The target was the chaperone protein DnaJ from Leptospirillum.

Target sequence: MAAKDYYNLLGVSRTASPDEIKKAYRKLAMKYHPDRNPGDKAAEAQFKSINEAYEVLGDPQKKSIYDSGGFTEGFDSASYQGAGSPFGDLFADVFSEFFGGGQRGGPNPQQGEHILRQVELSFEEAALGREISIKISRWETCSPCSGTGAKNGKAVRVCSTCRGTGYIRIQQGFFAVQRACSACGGEGRVVTESCPACSGRGRTSVDRTITRTIPAGVSSGVRVRINGEGHAGAFGGPPGDLFLDITVKPHPFFNREGDDLVVEKKISFLQAIFGDEVEVPTLGSPLTLKVEPGTQPGAIRRFRGKGLANPQTRHMGDMIVRLTVEIPTKLNREQRELLEKFASVSGEGGSHPSGGSSDGGGIFSKVKSIFE

Starting minibinder: MTRREFYERAADALAEVLRASGGDDDMILPIDDPAEMAADLEAYYRRLTRRQRRLFRRILRAM

Computed backbone of the complex, before any changes:
């Protein structure tokens, strides 16, 4: 079943009356009721399913919405019931009014087109916010003709075909039908001289720079909507909008987890053993972190309020520092000797092979074999 | 209609309400996460006054 079919769940036809739907629901609800089916998981699932179906089909408004195909794609019980349906409780009247009053809500055909631009921010710019400037070319209403396309805005005459109405009556059998006047295109006026500034278009192409502040804490993959900064509408229609799609560059050592800033800090094995104070980069001033003696790899230190702002709530997340311990891969002779002495003192010594042809390490091997 | 289409219409209506009220903040919504988009739309809606919510409903219905 690609989507839940509530009529099938209740076992009724799509043309079933409200009384038939109610009767079918009552019969199924009694059959699968938990009181009659204690501990039966299949009955419980059926009971939930029939209650879900009746919640929609038993309410004339919700049934009308369901029958007209509202939310048919991608709608399921998990989305409807879960935290991912925030409009369900707080927005129920709006949702019901939207579908209950479901008129043709198509876009205004004269609205100007939207403009879309890609904006790439560094991690720091997205985290701290910044002012950006976007250069666009857009249609704007032609000022000399006030969007009419007529010279001086006045070189028009009343359309003689429709006498200014924009419509004509055509006899079509026994009925008269109004049609848009072809001579004026429905405008009721005919331009006698084209505006030279726009060549009759009513709009001119203009270069603009749009400046906006991107708030701190924006995530990669958000769209900023700037109202009214798109293309002008035709002949006085409303303008479109400017959309900025934000992409945030990854950072070499900062990572974002929700509103938390995650930083990996490498410390030496000596710093882990002895302790030290190290500086950790932040989005602002460096932070001093005290490394306690005996710090183990993977230790985590949390700094409240030192993370990212949430652009909606302004709440500051935390900074999480993950400590990694770097073990040397190469040692000079002196370093090796010191570590070998350390190993001997701690009881770990004498396991290194000594090639008789290459070095005198046989002494350690011989000593071990004597004592074994 | 799809869930994304409904959220896009709700975003259009919210943007018009905010513009009509002289709001300075541009609306910022996720592109590809319906759950996050729904949450952010609700947050914008919760900031509205009763008058703005009536206007929002009127605009949304007219769409």
């Amino acid at each position: 079943m690609a989507a839940k079919d509530y009529y099938n769940l209740l076992g009724v036809s799509r043309t079933a009356s409200p009384d038939e739907i109610k009767k079918a629901y009552r019969k199924l609800a009694m059959k699968y009721h938990p009181d009659r089916n204690p501990g039966d998981k299949a009955a419980e699932a059926q009971f939930k399913s029939i209650n879900e179906a009746y919640e929609v089909l038993g309410d004339p408004q919700k049934k009308s919405i369901y029958d007209s195909g509202g939310f048919t794609e991608g709608f399921d019980s998990a989305s409807y019931q879960g935290a991912g349906s925030p409009f369900g409780d707080l927005f129920a009247d709006v949702f019901s009014e939207f579908f209950g009053g479901g008129q043709r809500g198509g876009p205004n055909p004269q609205q100007g087109e939207h403009i879309l631009r890609q904006v790439e921010l560094s991690f720091e710019e997205a985290a701290l916010g910044r002012e950006i400037s976007i250069k666009i070319s857009r249609w704007e209403t032609c000022s000399p003709c006030s969007g009419t396309g007529a010279k001086n805005g006045k070189a028009v005459r009343v359309c003689s075909t429709c006498r200014g109405t924009g419509y004509i009556r055509i006899q079509q059998g026994f009925f008269a039908v109004q049609r848009a006047c072809s001579a004026c295109g429905g405008e009721g006026r005919v331009v006698t001289e084209s505006c030279p500034a726009c060549s009759g278009r009513g709009r001119t192409s203009v270069d603009r720079t749009i400046t906006r502040t991107i708030p701190a804490g924006v995530s990669s993959g958000v769209r900023v909507r700037i109202n009214g900064e798109g293309h002008a509408g035709a002949f006085g229609g409303p303008p479109g909008d400017l959309f900025l799609d934000i992409t945030v560059k990854p950072h070499p050592f900062f990572n974002r987890e929700g509103d938390d800033l995650v930083v990996e800090k490498k410390i030496s094995f000596l710093q882990a053993i002895f302790g030290d104070e190290v500086e950790v980069p932040t989005l602002g001033s460096p932070l001093t972190l005290k490394v306690e003696p005996g710090t183990q790899p993977g230790a985590i230190r949390r700094f409240r309020g030192k993370g990212l702002a949430n652009p909606q709530t302004r709440h500051m997340g935390d900074m999480i520092v993950r400590l990694t311990v770097e073990i040397p891969t190469k040692l000079n002779r002196e370093q090796r000797e010191l570590l070998e002495k350390f190993a001997s003192v701690s009881g770990e010594g004498g396991s290194h092979p000594s090639g008789g042809s290459s070095d005198g390490g046989g002494i350690f091997s011989k000593v071990k074999s004597i004592f074994e | 209609m799809t869930r994304r289409e409904f959220y896009e219409r709700a975003a259009d209506a919210l943007a018009e309400v905010l513009r009509a009220s002289g709001g300075d903040d541009d609306m910022i919504l996720p592109i590809d996460d319906p759950a996050e988009m729904a949450a952010d739309l609700e947050a914008y809606y919760r900031r509205l006054t009763r008058r703005q919510r009536r206007l929002f409903r009127r605009i949304l219905r007219a769409m």

Every structure and outcome here was computed, so the comparisons reflect predicted interfaces, not measured affinities.

Trial 1 made the binder replacements D12Y/M27H. D12, in helix 1, had formed a salt bridge with target R225, while M27, in the binder's strand, lay against that arginine and shared a backbone hydrogen bond with it. The modelled interface deteriorated sharply, and the starting design remained the incumbent. The variant could not be placed reliably. Losing the acidic partner of R225 may have mattered, but neither replacement was tested alone.

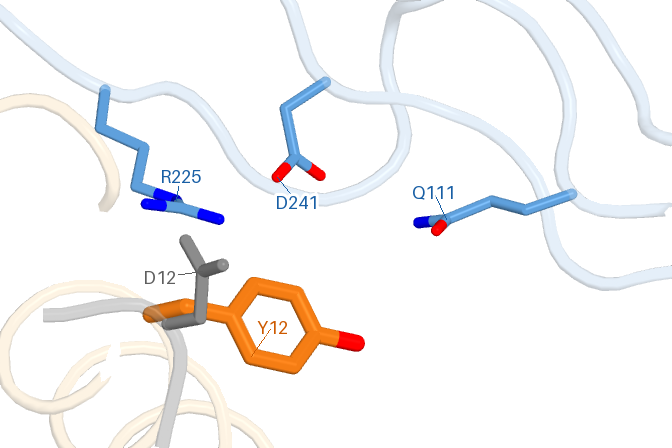
D12Y is overlaid on the earlier pose near target Q111, R225 and D241, with the old side chain gray, the new one orange and target residues blue. Each close-up shows one of several predicted models, with close polar atoms joined by dashes; the text counts only contacts that most of the models share.

Trial 2 tested D26S/R57K. Loop residue D26 had paired with target R212 and touched I226, and R57, in helix 3, had rested on target V94. The variant was far inferior by the score and was dropped. No trustworthy pose emerged. Since lysine preserves the positive charge, the missing salt bridge at position 26 seemed the likelier cause.

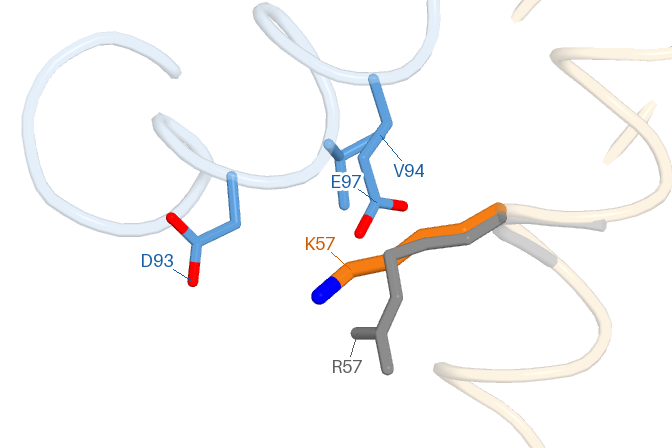
R57K is superimposed on the earlier pose beside target D93, V94 and E97.

Trial 3 introduced A39R/A43I in helix 2, where neither alanine had consistently touched the target. The modelled interface improved, making this the incumbent. R39 found no lasting partner, but I43 reached target Q312. Binder F6 and L60 also gained contact with target V94, and binder F56 with L90, while some aromatic contacts disappeared. Isoleucine's extra bulk may have helped, although the gain belonged to the pair.

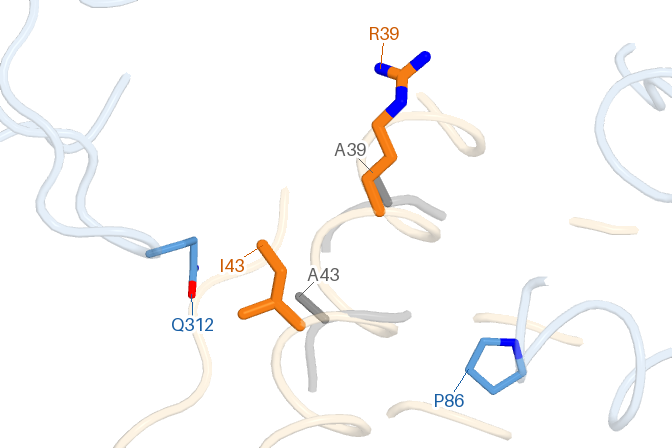
A39R/A43I is shown with target P86 and Q312.

Trial 4 combined I28H/L41N. Strand residue I28 had nestled against target P215, V222 and V224, with its backbone hydrogen-bonded to Q312. L41, in helix 2, had touched target F87. The pair was computed to be highly unfavorable and was discarded. Its placement was uncertain, but putting polar side chains on two hydrophobic surfaces was a plausible cause.

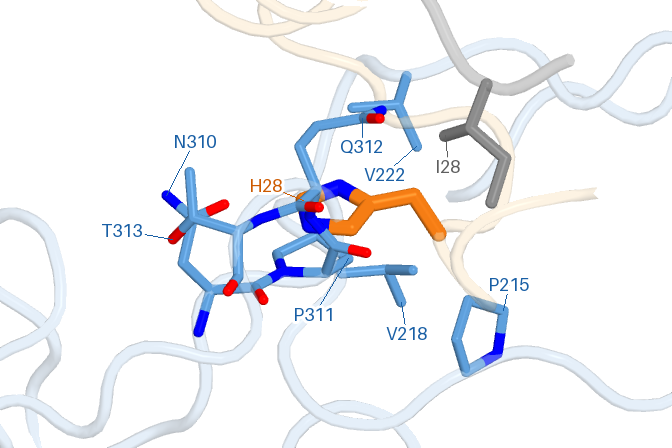
I28H is overlaid on the earlier pose among target residues including P215, V218, V222 and Q312.

Trial 5, I43V, shortened the helix 2 side chain that touched target Q312. The modelled interface was essentially unchanged, and the incumbent kept I43. Valine still reached Q312, as binder D40 now did, so isoleucine's extra carbon appeared dispensable.

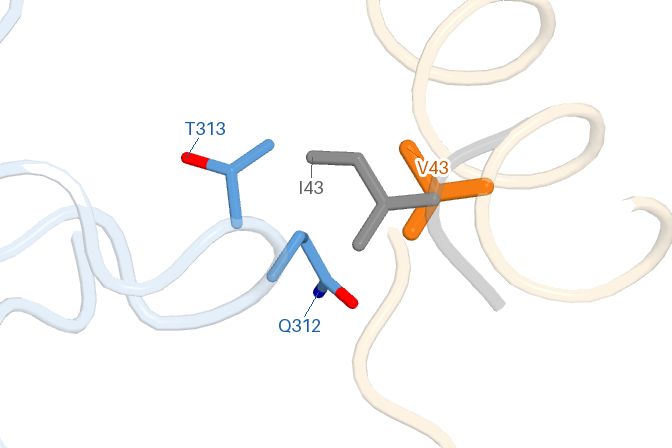
I43V appears beside target Q312 and T313.

Trial 6, E36R, reversed the charge of a helix 2 residue that had lacked a regular target partner. This design was predicted to bind more tightly and became the incumbent. The binder shifted, and R36 hydrogen-bonded to target S219. Arginine's length and hydrogen-bond donors probably let it engage a loop that glutamate had not.

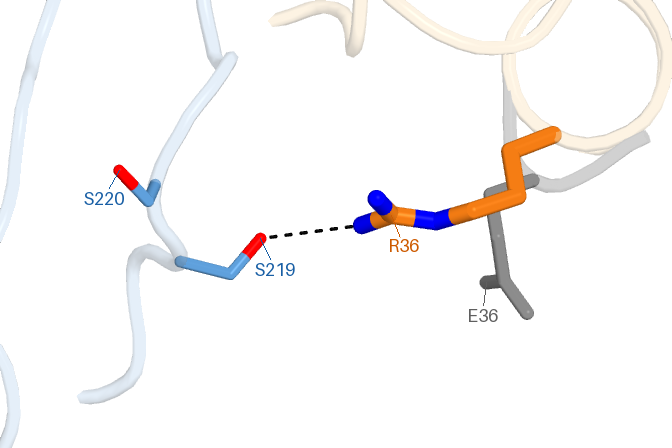
E36R is shown with target S219 and S220.

Trial 7 made the replacement I31D in the loop after the strand. I31 had leaned on target R223 and formed a main-chain hydrogen bond with G221. The result was far inferior by the score, so I31 stayed. In a shifted pose, D31 made a salt bridge with R223 but lost the bond to G221. The new charge pair apparently could not make up for isoleucine's nonpolar fit.

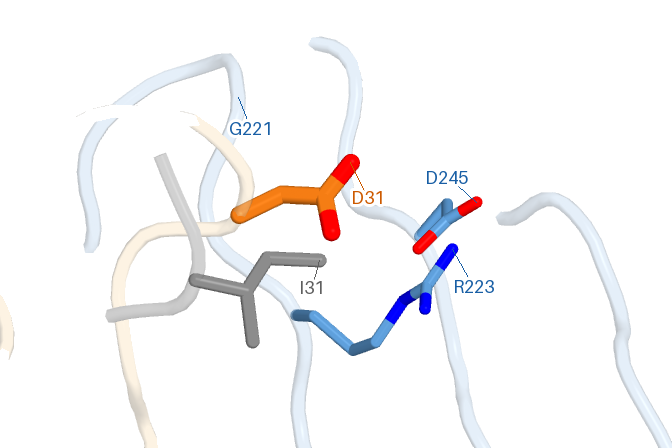
I31D is drawn with target G221, R223 and D245.

Trial 8 changed the same loop with I31M/D32V. Alongside the contacts of I31, D32 had touched target G221. Predicted binding was much weaker, and the incumbent stood. M31 kept the backbone bond and touched target G221, V222, R223 and D245, but V32 had no stable contact, the binder moved, and R36 lost target S219. Broader contact at one position thus did not guarantee improvement, and either replacement could have been responsible.

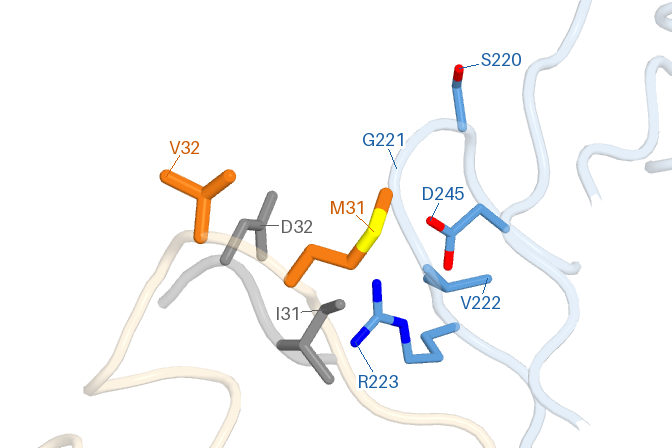
I31M/D32V is shown near target S220, G221, V222, R223 and D245.

Trial 9 paired R19E/L29H. R19, in helix 1, had made a hydrogen bond to target N227 and a salt bridge to D241, while strand residue L29 had bonded to the backbone of target R223. The modelled interface deteriorated, and neither replacement was kept. In the altered pose, E19 still touched N227 but made neither polar interaction, whereas H29 retained the backbone bond and added packing against R223. Reversing the charge near D241 was the more obvious suspect, though it was not isolated.

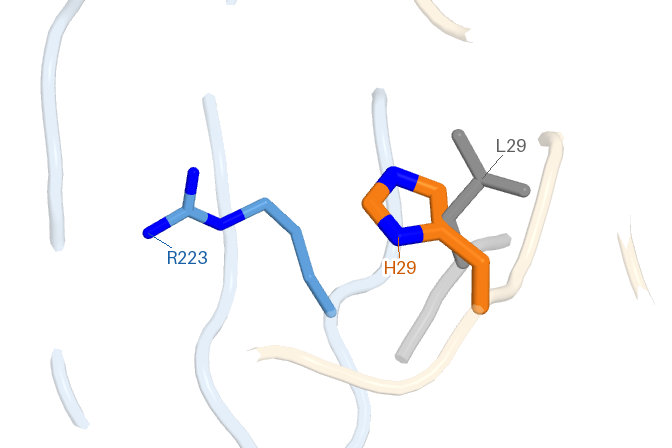
L29H appears next to target R223.

Trial 10 tested R3F/M27L. R3, in helix 1, had made no persistent target contact, and M27 still had its packing and backbone bond with target R225. The pair was computed to be favorable and became part of the incumbent. L27 preserved both interactions, while F3 settled among target F71, F75 and F87. As the pose adjusted, binder R36 also bonded to the backbone of target S220. Adding a ring to an aromatic cluster likely helped, although a contribution from L27 could not be excluded.

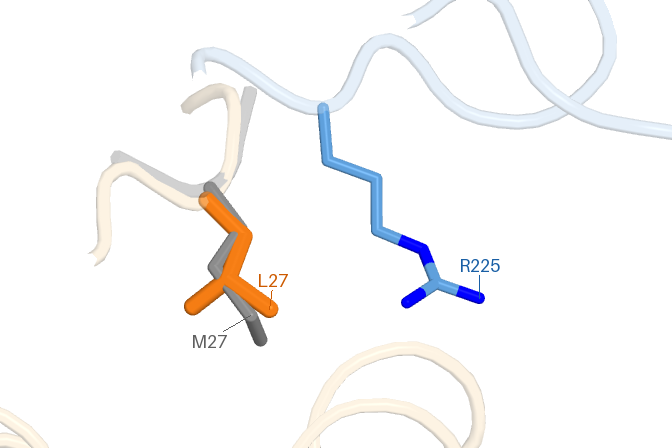
M27L is shown beside target R225.

Trial 11, I31A, trimmed the loop residue that lay against target R223 and D245 and bonded to the G221 backbone. The variant was predicted to bind much more weakly and was set aside. A31 kept the G221 bond and R223 contact but no longer reached D245. The binder shifted, and its R19 lost the salt bridge to target D241. Together with trials 7 and 8, this suggested that isoleucine's bulky, branched shape helped seat the loop.

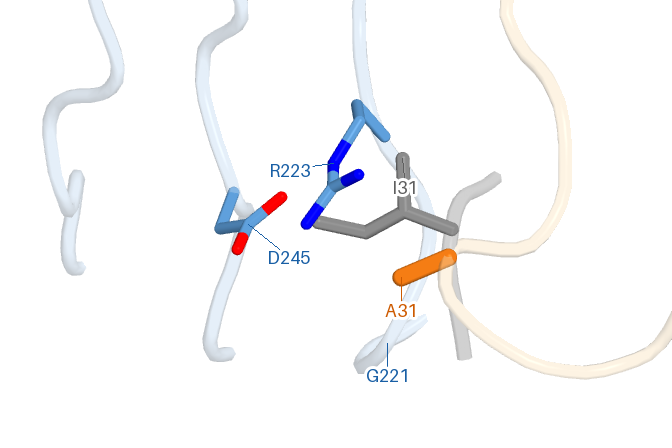
I31A is drawn among target G221, R223 and D245.

Trial 12, F6Y, added a hydroxyl to a helix 1 ring that had contacted target V94 and F98. The two designs were about level by the score, so F6 remained. Y6 touched target F71 and F98, suggesting that this surface could accommodate either aromatic residue.

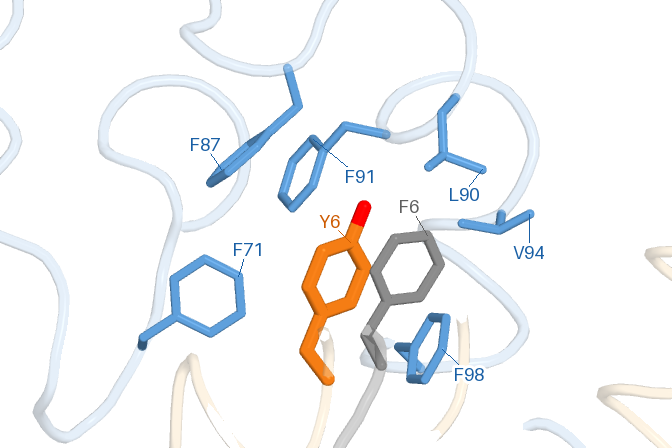
F6Y is shown with target F71, F87, L90, F91, V94 and F98.

Trial 13 exchanged two rings for aliphatic side chains through F3L/F56I. F3 had sat among target F71, F75 and F87, and F56, in helix 3, against target L90 and V94. The variant was inferior by the score and was not retained. With the binder repositioned, L3 met target F91 and F95 instead, and I56 only grazed L90. The smaller side chains probably fitted these hydrophobic surfaces less well, but their separate effects were unknown.

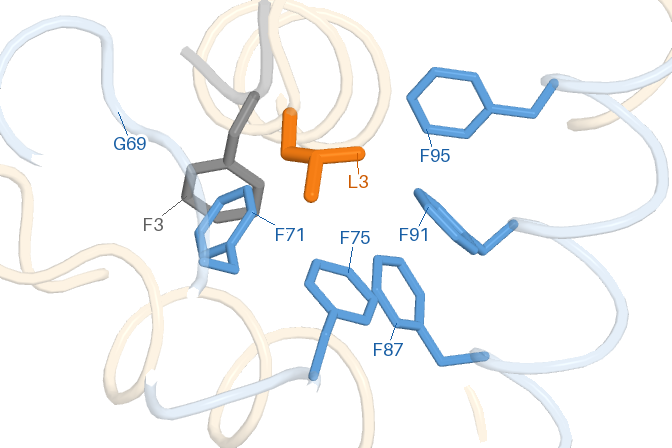
F3L appears with target G69, F71, F75, F87, F91 and F95.

Trial 14, D26H, replaced the loop aspartate that paired with target R212 and touched V224 and I226. The replacement was computed to be unfavorable, leaving the incumbent in place. H26 retained only the I226 contact. Neighboring binder D25 took over the salt bridge, while binder R19 lost its hydrogen bond to target N227. As in trial 2, an acid at position 26 itself seemed preferable.

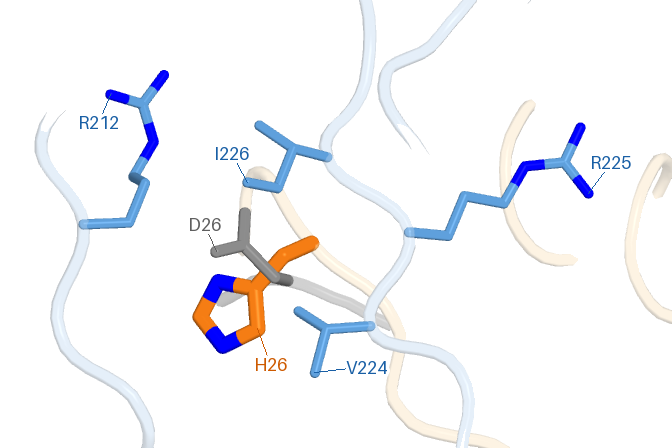
D26H is shown near target R212, V224, R225 and I226.

Trial 15, F56M, put a flexible side chain in place of the helix 3 ring touching target L90 and V94. The change was computed to be roughly neutral, and F56 was retained. M56 contacted only L90, implying that a ring was not essential here. This hinted that F3L had mattered in trial 13, although isoleucine at position 56 need not behave like methionine.

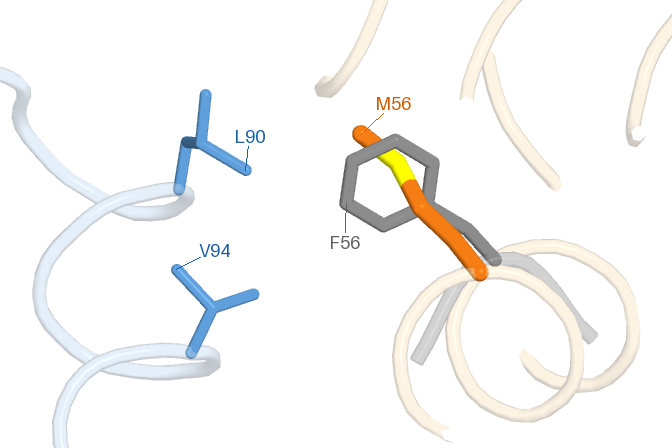
F56M is drawn beside target L90 and V94.

The best design came from trial 10. It carried R3F/M27L/E36R/A39R/A43I, had a confidently modelled interface, and was far superior to the starting design by the score.

Final minibinder: MTFREFYERAADALAEVLRASGGDDDLILPIDDPARMARDLEIYYRRLTRRQRRLFRRILRAM

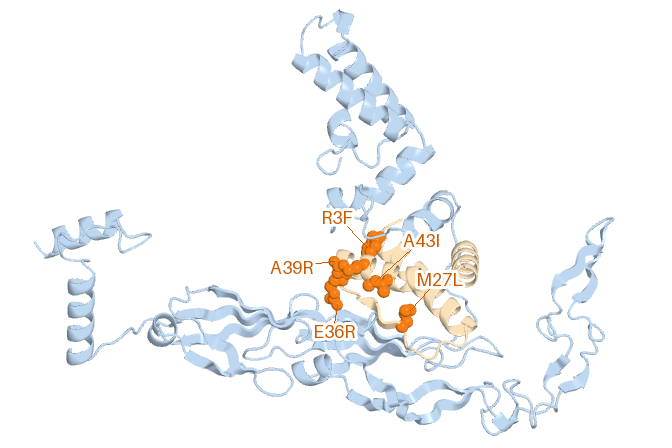
The whole final complex shows the target in pale blue and the binder in pale orange, with side chains that differ from the start as orange spheres.

Overall, the predictions favored a binder that engaged two regions of DnaJ. Along target G221 to R225, they favored backbone pairing through binder positions 27, 29 and 31, with a hydrophobic side chain at 28 and isoleucine at 31. Around this pairing, they favored complementary charges, with binder D12, R19 and D26 facing target R225, D241 and R212, respectively. Arginine suited position 36, near target S219 and S220, and either isoleucine or valine suited 43, against target Q312.

On the target's hydrophobic surface from F71 to F98, the predictions favored large nonpolar binder residues: phenylalanine at 3, phenylalanine or tyrosine at 6, and phenylalanine or methionine at 56. The clearest changes to avoid were shrinking or charging I31 and removing the acid at 26. Paired replacements also argued, less directly, against polar residues at 28 and 41 and against giving up the charges at 12 and 19.